# Designing a minibinder against PNO1

The target is the pre-rRNA-processing protein PNO1.

Target sequence: MPIRRLCYTRLKSETRRVPVPPHRMSPLKREWINIFGPMTELLGLQVRMNVQRRCVEMRTSELTKDIGALQKGADFVKAFTLGFDVQDAIALLRLDDLYLDSFEIKDVKTLQGDHLSRAIGRIAGQDGKTKFTIENASRTRIVLADTKIHILGSFANIKVAKDAIVSLILGSPPGKVYANLRTVSARMKQRAL

Starting binder sequence: MKKLLKSHIEFMFDSKPKNEELEKKVQEIFDELKSKDDETISKKEYRKILKKINEEFIKFGFF

All structures and effects described here come from computational modelling, not measurement, and real binding may differ.

## Helix 1 and the target's strands

Trial 1 makes p.Phe11Met and p.Pro17His in the starting binder, our reference until a trial improves on it. Phe11, in helix 1, lies across target residues Gln46 to Arg48 and Glu57 to Arg59, with a backbone hydrogen bond to Arg48. Pro17, in a loop, grazes target Gln52. How is binding affected?

Prediction: Negatively, by a large margin. Both new residues keep their neighbours, but the backbone bond shifts to binder Met12, and binder Ser15 and Lys16 lose their contacts. Losing either the aromatic ring or proline's rigidity could be responsible.

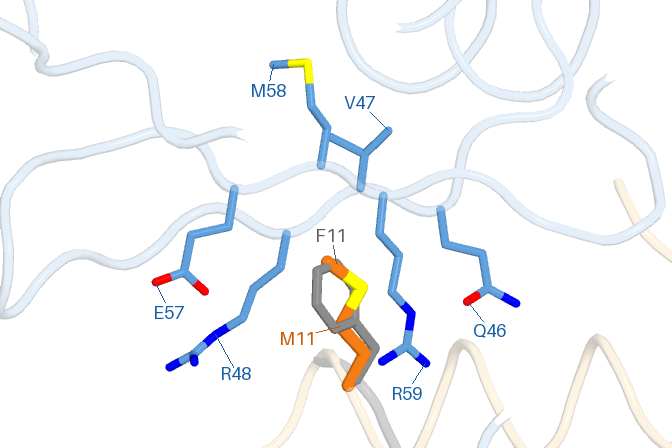
Binder p.Phe11Met with target Gln46 to Arg48 and Glu57 to Arg59, showing the old side chain in gray, the new in orange and target residues in blue. Dashes in these pictures mark polar contacts in a single prediction; only those that persist from model to model count as bonds in the text.

Trial 2 makes p.Ser15Gly in helix 1, where serine rests against target Arg48 and Asn50. Would you rate it positive, negative or null for affinity?

Prediction: Null, most likely. Glycine makes no lasting contact, while binder Asp14 gains a backbone hydrogen bond to target Arg48. The serine side chain seems dispensable.

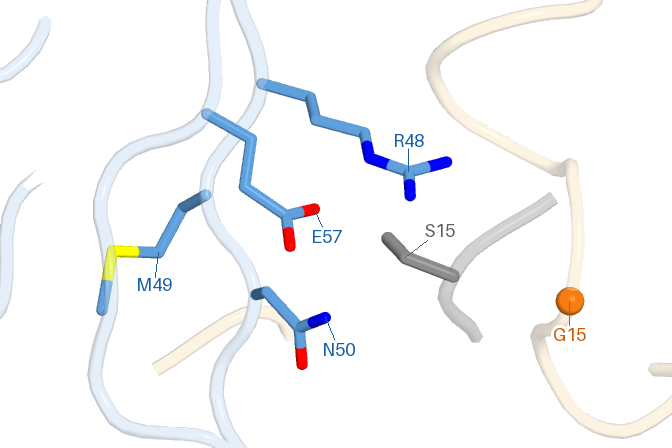
Binder p.Ser15Gly beside target Arg48, Met49, Asn50 and Glu57.

Trial 3 makes p.Phe11Trp, enlarging the ring that covers the target's strands. Does this tend to improve or spoil binding?

Prediction: It seems to do neither. Tryptophan preserves phenylalanine's contacts, though binder Ser7 loses its hydrogen bond to target Gln46. The site apparently has room for a larger ring without rewarding size alone.

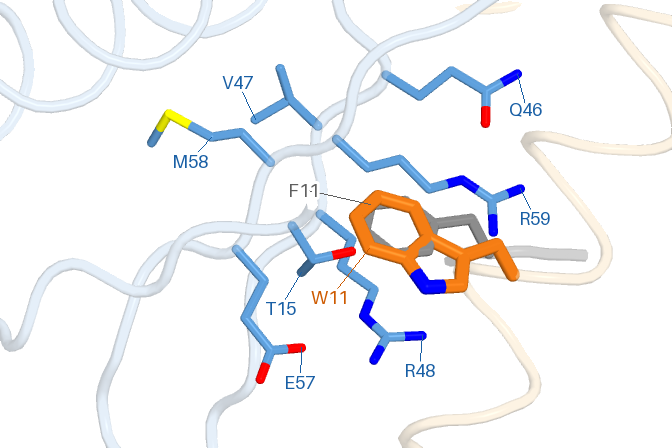
Binder p.Phe11Trp with target Thr15, Gln46 to Arg48 and Glu57 to Arg59.

Trial 4 combines p.Phe11Trp and p.Ser15Gly, replacing two residues that touch target Arg48. What happens to binding?

Prediction: Nothing much. Trp11 holds the same patch, and Gly15 only brushes target Gln52. Contacts elsewhere come and go, perhaps cancelling out, and the reference still carries no mutations.

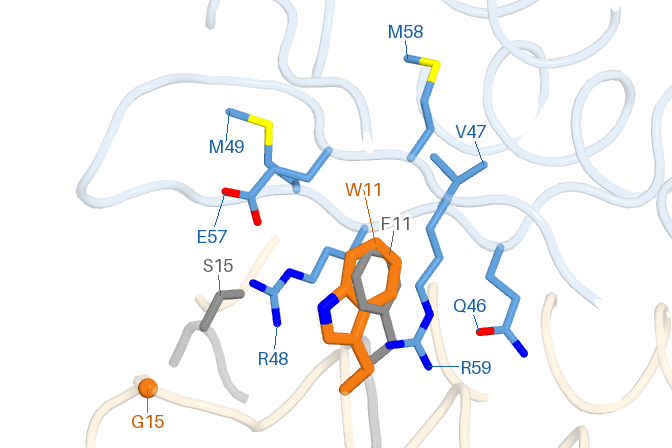
Binder p.Phe11Trp and p.Ser15Gly with target Gln46 to Met49 and Glu57 to Arg59.

## Helix 3 and the loop after helix 1

Trial 5 makes p.Leu50Thr in helix 3, where leucine leans on target Phe36. Is it positive, negative or null for affinity?

Prediction: Negative, most likely. Threonine hardly reaches Phe36. Being shorter, more polar and less suited to a helix, it probably covers that ring less well in this design.

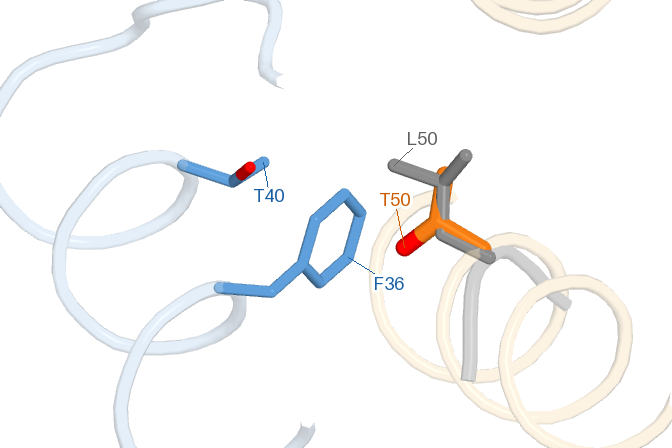
Binder p.Leu50Thr near target Phe36 and Thr40.

Trial 6 makes p.Lys18Phe at a loop position with no lasting target contact. Would you expect it to improve or spoil binding?

Prediction: It tends to spoil it. Phenylalanine only skims target Arg4, and binder Ser15 loses touch with target Asn50. A hydrophobic ring with so little to bury against may unsettle the loop.

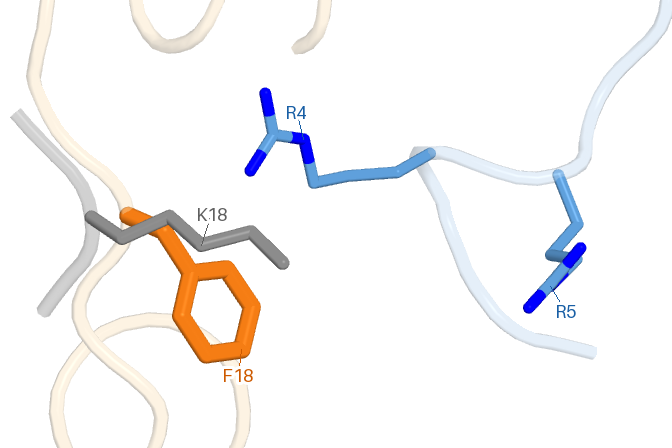
Binder p.Lys18Phe near target Arg4 and Arg5.

## Along the length of helix 1

Trial 7 makes p.Phe11Tyr, adding a hydroxyl to the ring on the target's strands. How does binding respond?

Prediction: It hardly does. Tyrosine keeps the existing contacts and adds a hydrogen bond to the backbone of target Met58. That bond may merely repay the cost of taking the hydroxyl out of water.

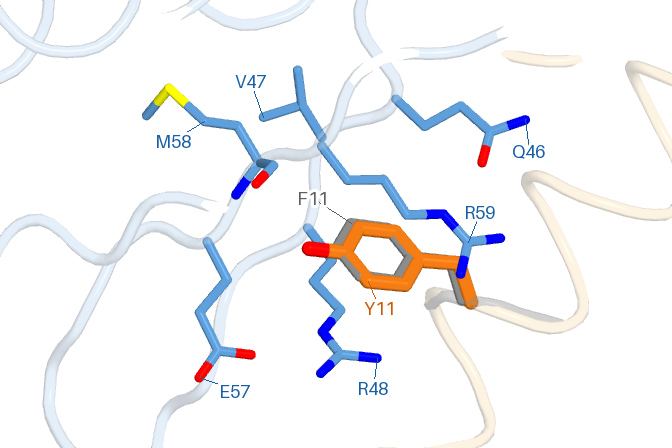
Binder p.Phe11Tyr with target Gln46 to Arg48 and Glu57 to Arg59.

Trial 8 makes p.Lys3Arg and p.His8Arg in helix 1. Lys3 has no regular partner, while His8 touches target Gln46 and hydrogen-bonds to the backbone of target Val47. Is the pair positive, negative or null for affinity?

Prediction: Negative, most likely. Arg3 forms a salt bridge with target Glu62, and Arg8 retains histidine's contacts while adding a hydrogen bond to target Thr40. These gains do not explain the decline, and neither mutation is tested alone.

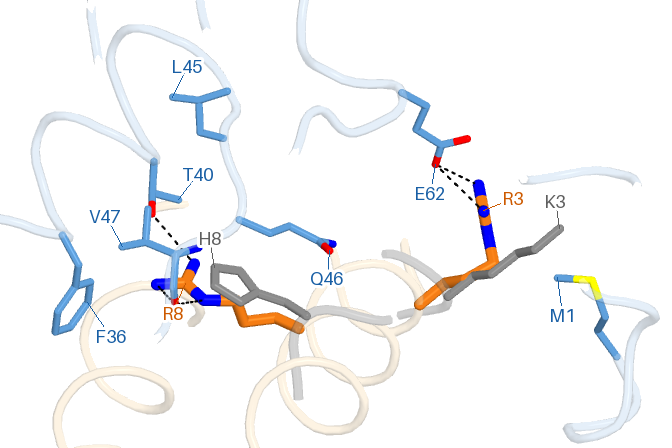
Binder p.His8Arg and p.Lys3Arg with target Met1, Phe36, Thr40, Leu45 to Val47 and Glu62.

Trial 9 makes p.Met12Lys and p.Lys16Leu. Met12, in helix 1, lightly touches target Val47 and Arg48; Lys16, in the loop, hydrogen-bonds to the backbone of target Met49. Do these improve or spoil binding?

Prediction: They tend to spoil it severely. The binder shifts position: Lys12 grazes target Trp32 and Arg48, Leu16 bonds through the backbone to target Arg5, and binder Ser7 lets go of target Arg59. A positive charge near Arg48 or the lost Met49 bond could be the cause.

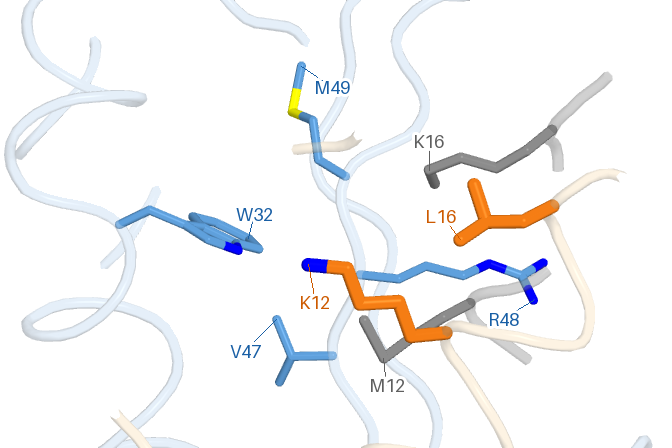
Binder p.Lys16Leu and p.Met12Lys with target Trp32 and Val47 to Met49.

Trial 10 makes p.Phe11Trp and p.Phe13Leu in helix 1. Phe11 covers the target's strands, and Phe13 sits against target Arg4. How is binding affected?

Prediction: Positively, and this design becomes the reference. Trp11 keeps the strand contacts, Leu13 makes a backbone hydrogen bond to target Arg5, and binder Met12 settles against target Arg48. Since tryptophan alone changes little, the gain probably comes from leucine or the pairing, perhaps by letting the helix seat better.

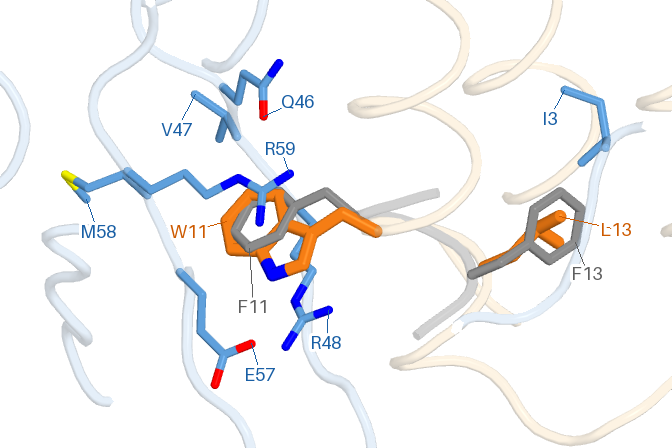
Binder p.Phe11Trp and p.Phe13Leu with target Ile3, Gln46 to Arg48 and Glu57 to Arg59.

## Helix 3 and the target's helical face

Trial 11 makes p.Arg47Asn in helix 3. Arginine touches target Glu41, its salt-bridge partner in the starting design, though that bridge is absent from the current reference. How would you rate this for affinity?

Prediction: Positive, most likely, so Asn47 joins Trp11 and Leu13 in the reference. Asparagine still touches Glu41, and binder His8 and Met12 now reach target Phe36. The shorter side chain may let the binder close around that ring.

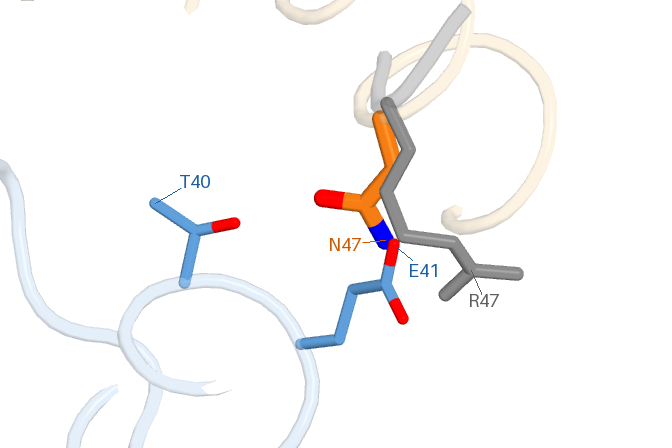
Binder p.Arg47Asn beside target Thr40 and Glu41.

Trial 12 makes p.Lys51Leu and p.Asn54Ala in helix 3. Lys51 contacts target Ile33, while Asn54 touches target Trp32 and Phe36 and hydrogen-bonds to Trp32. Does the pair improve or spoil binding?

Prediction: It seems to do neither. Both new residues meet Phe36, and binder Glu55 picks up Ile33. Added nonpolar contact may offset the lost hydrogen bond.

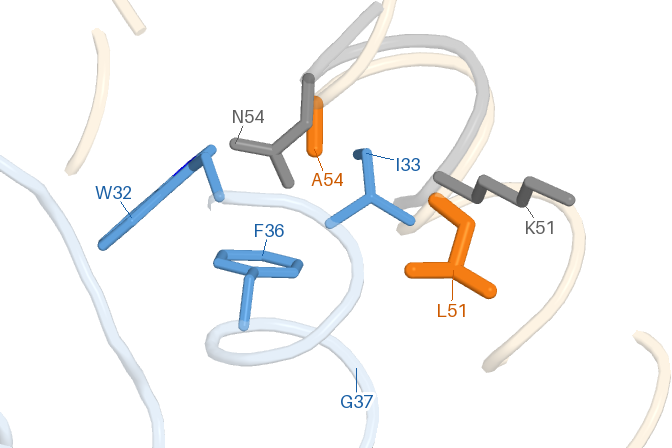
Binder p.Asn54Ala and p.Lys51Leu with target Trp32, Ile33, Phe36 and Gly37.

Trial 13 makes p.Leu50Thr and p.Phe63Ile. Leu50 rests on target Phe36, and the binder's terminal Phe63 nestles among target Met25, Leu28, Lys29, Trp32 and Met49. What is the effect on binding?

Prediction: Very little. Ile63 gives up Met25 and Leu28, but Thr50 stays against Phe36, and binder Tyr46 gains contacts with target Thr40 and Gln46. Threonine's cost in trial 5 thus seems to depend on the surrounding design.

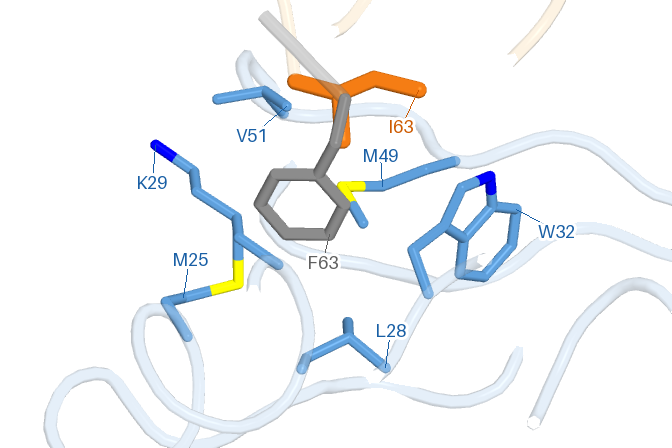
Binder p.Phe63Ile with target Met25, Leu28, Lys29, Trp32, Met49 and Val51.

Trial 14 makes p.Asn54Ala alone, replacing the residue that touches target Phe36 and bonds to target Trp32. Is it positive, negative or null for affinity?

Prediction: Null, most likely. Alanine keeps only Phe36, and binder Glu55 again reaches target Ile33. The hydrogen bond looks expendable, possibly balanced by alanine's preference for helices.

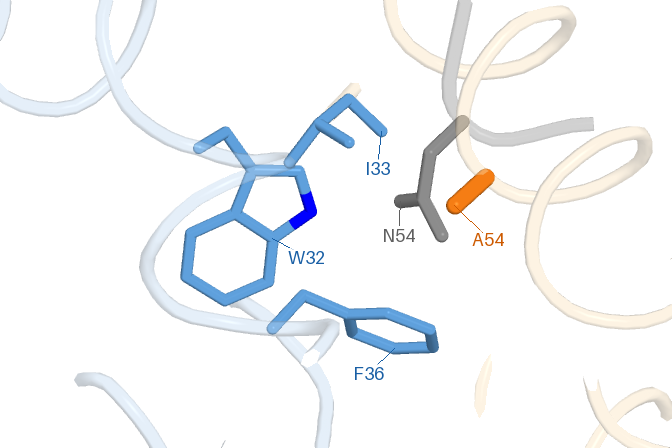
Binder p.Asn54Ala with target Trp32, Ile33 and Phe36.

Trial 15 makes p.Asp14Ala and p.Lys51Leu. Asp14, in helix 1, just reaches target Arg48, and Lys51 lies against target Ile33. Do they improve or spoil binding?

Prediction: They seem to do neither. Ala14 brushes target Arg5 and Arg48, while Leu51 spans Ile33 and target Phe36. The extra hydrophobic contact apparently adds little, and the reference stands.

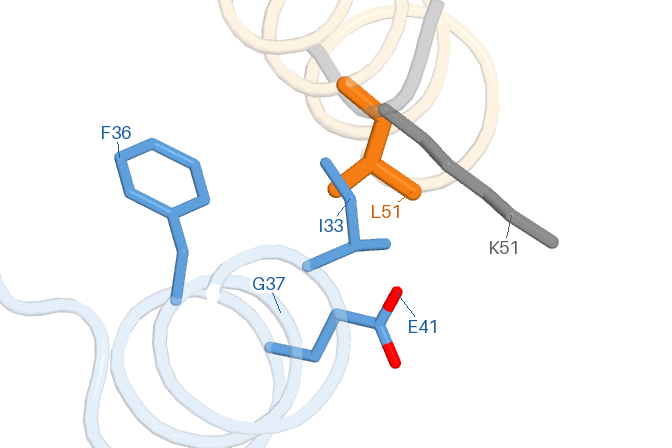
Binder p.Lys51Leu with target Ile33, Phe36, Gly37 and Glu41.

## What PNO1 wants from a binder

The best design overall carries p.Phe11Trp, p.Phe13Leu and p.Arg47Asn. It is predicted to bind better than the start, with a confidently modelled interface.

Final binder sequence: MKKLLKSHIEWMLDSKPKNEELEKKVQEIFDELKSKDDETISKKEYNKILKKINEEFIKFGFF

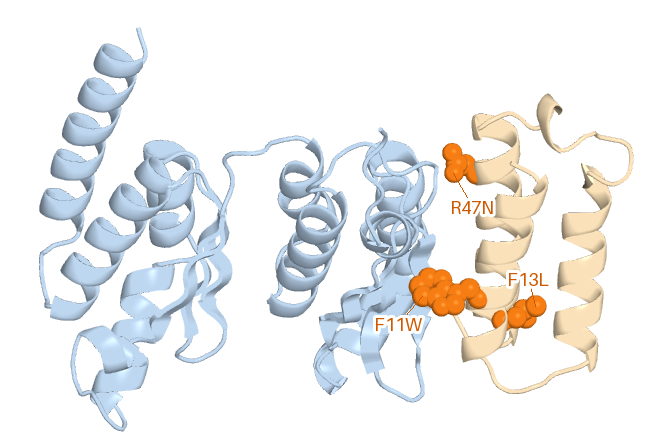
The final complex, with the target in pale blue, the binder in pale orange and side chains that differ from the start as orange spheres.

On the target's strands, the predictions favor an aromatic residue at binder position 11, where phenylalanine, tyrosine and tryptophan perform alike, and they favor Leu13 alongside Trp11. Binder His8 and Lys16 hydrogen-bond to the backbone of target Val47 and Met49 and seem worth keeping, as do Met12 and Pro17, although each is changed only in a pair.

On the helical face, they favor short, neutral Asn47 over arginine beside target Glu41. Leucine is the safer choice at binder position 50, against target Phe36. Binder Ile58 and Phe63 supply hydrophobic cover around target Trp32, with isoleucine tolerated at 63 in the one pairing tried. Binder positions 14, 15, 51 and 54 appear forgiving.

The predictions argue against phenylalanine at binder position 18, arginines at both 3 and 8, and especially Met11 with His17 or Lys12 with Leu16. Both of those last pairs remove the bond from position 16 to target Met49, suggesting that the end of helix 1 and its loop should stay seated along the strand.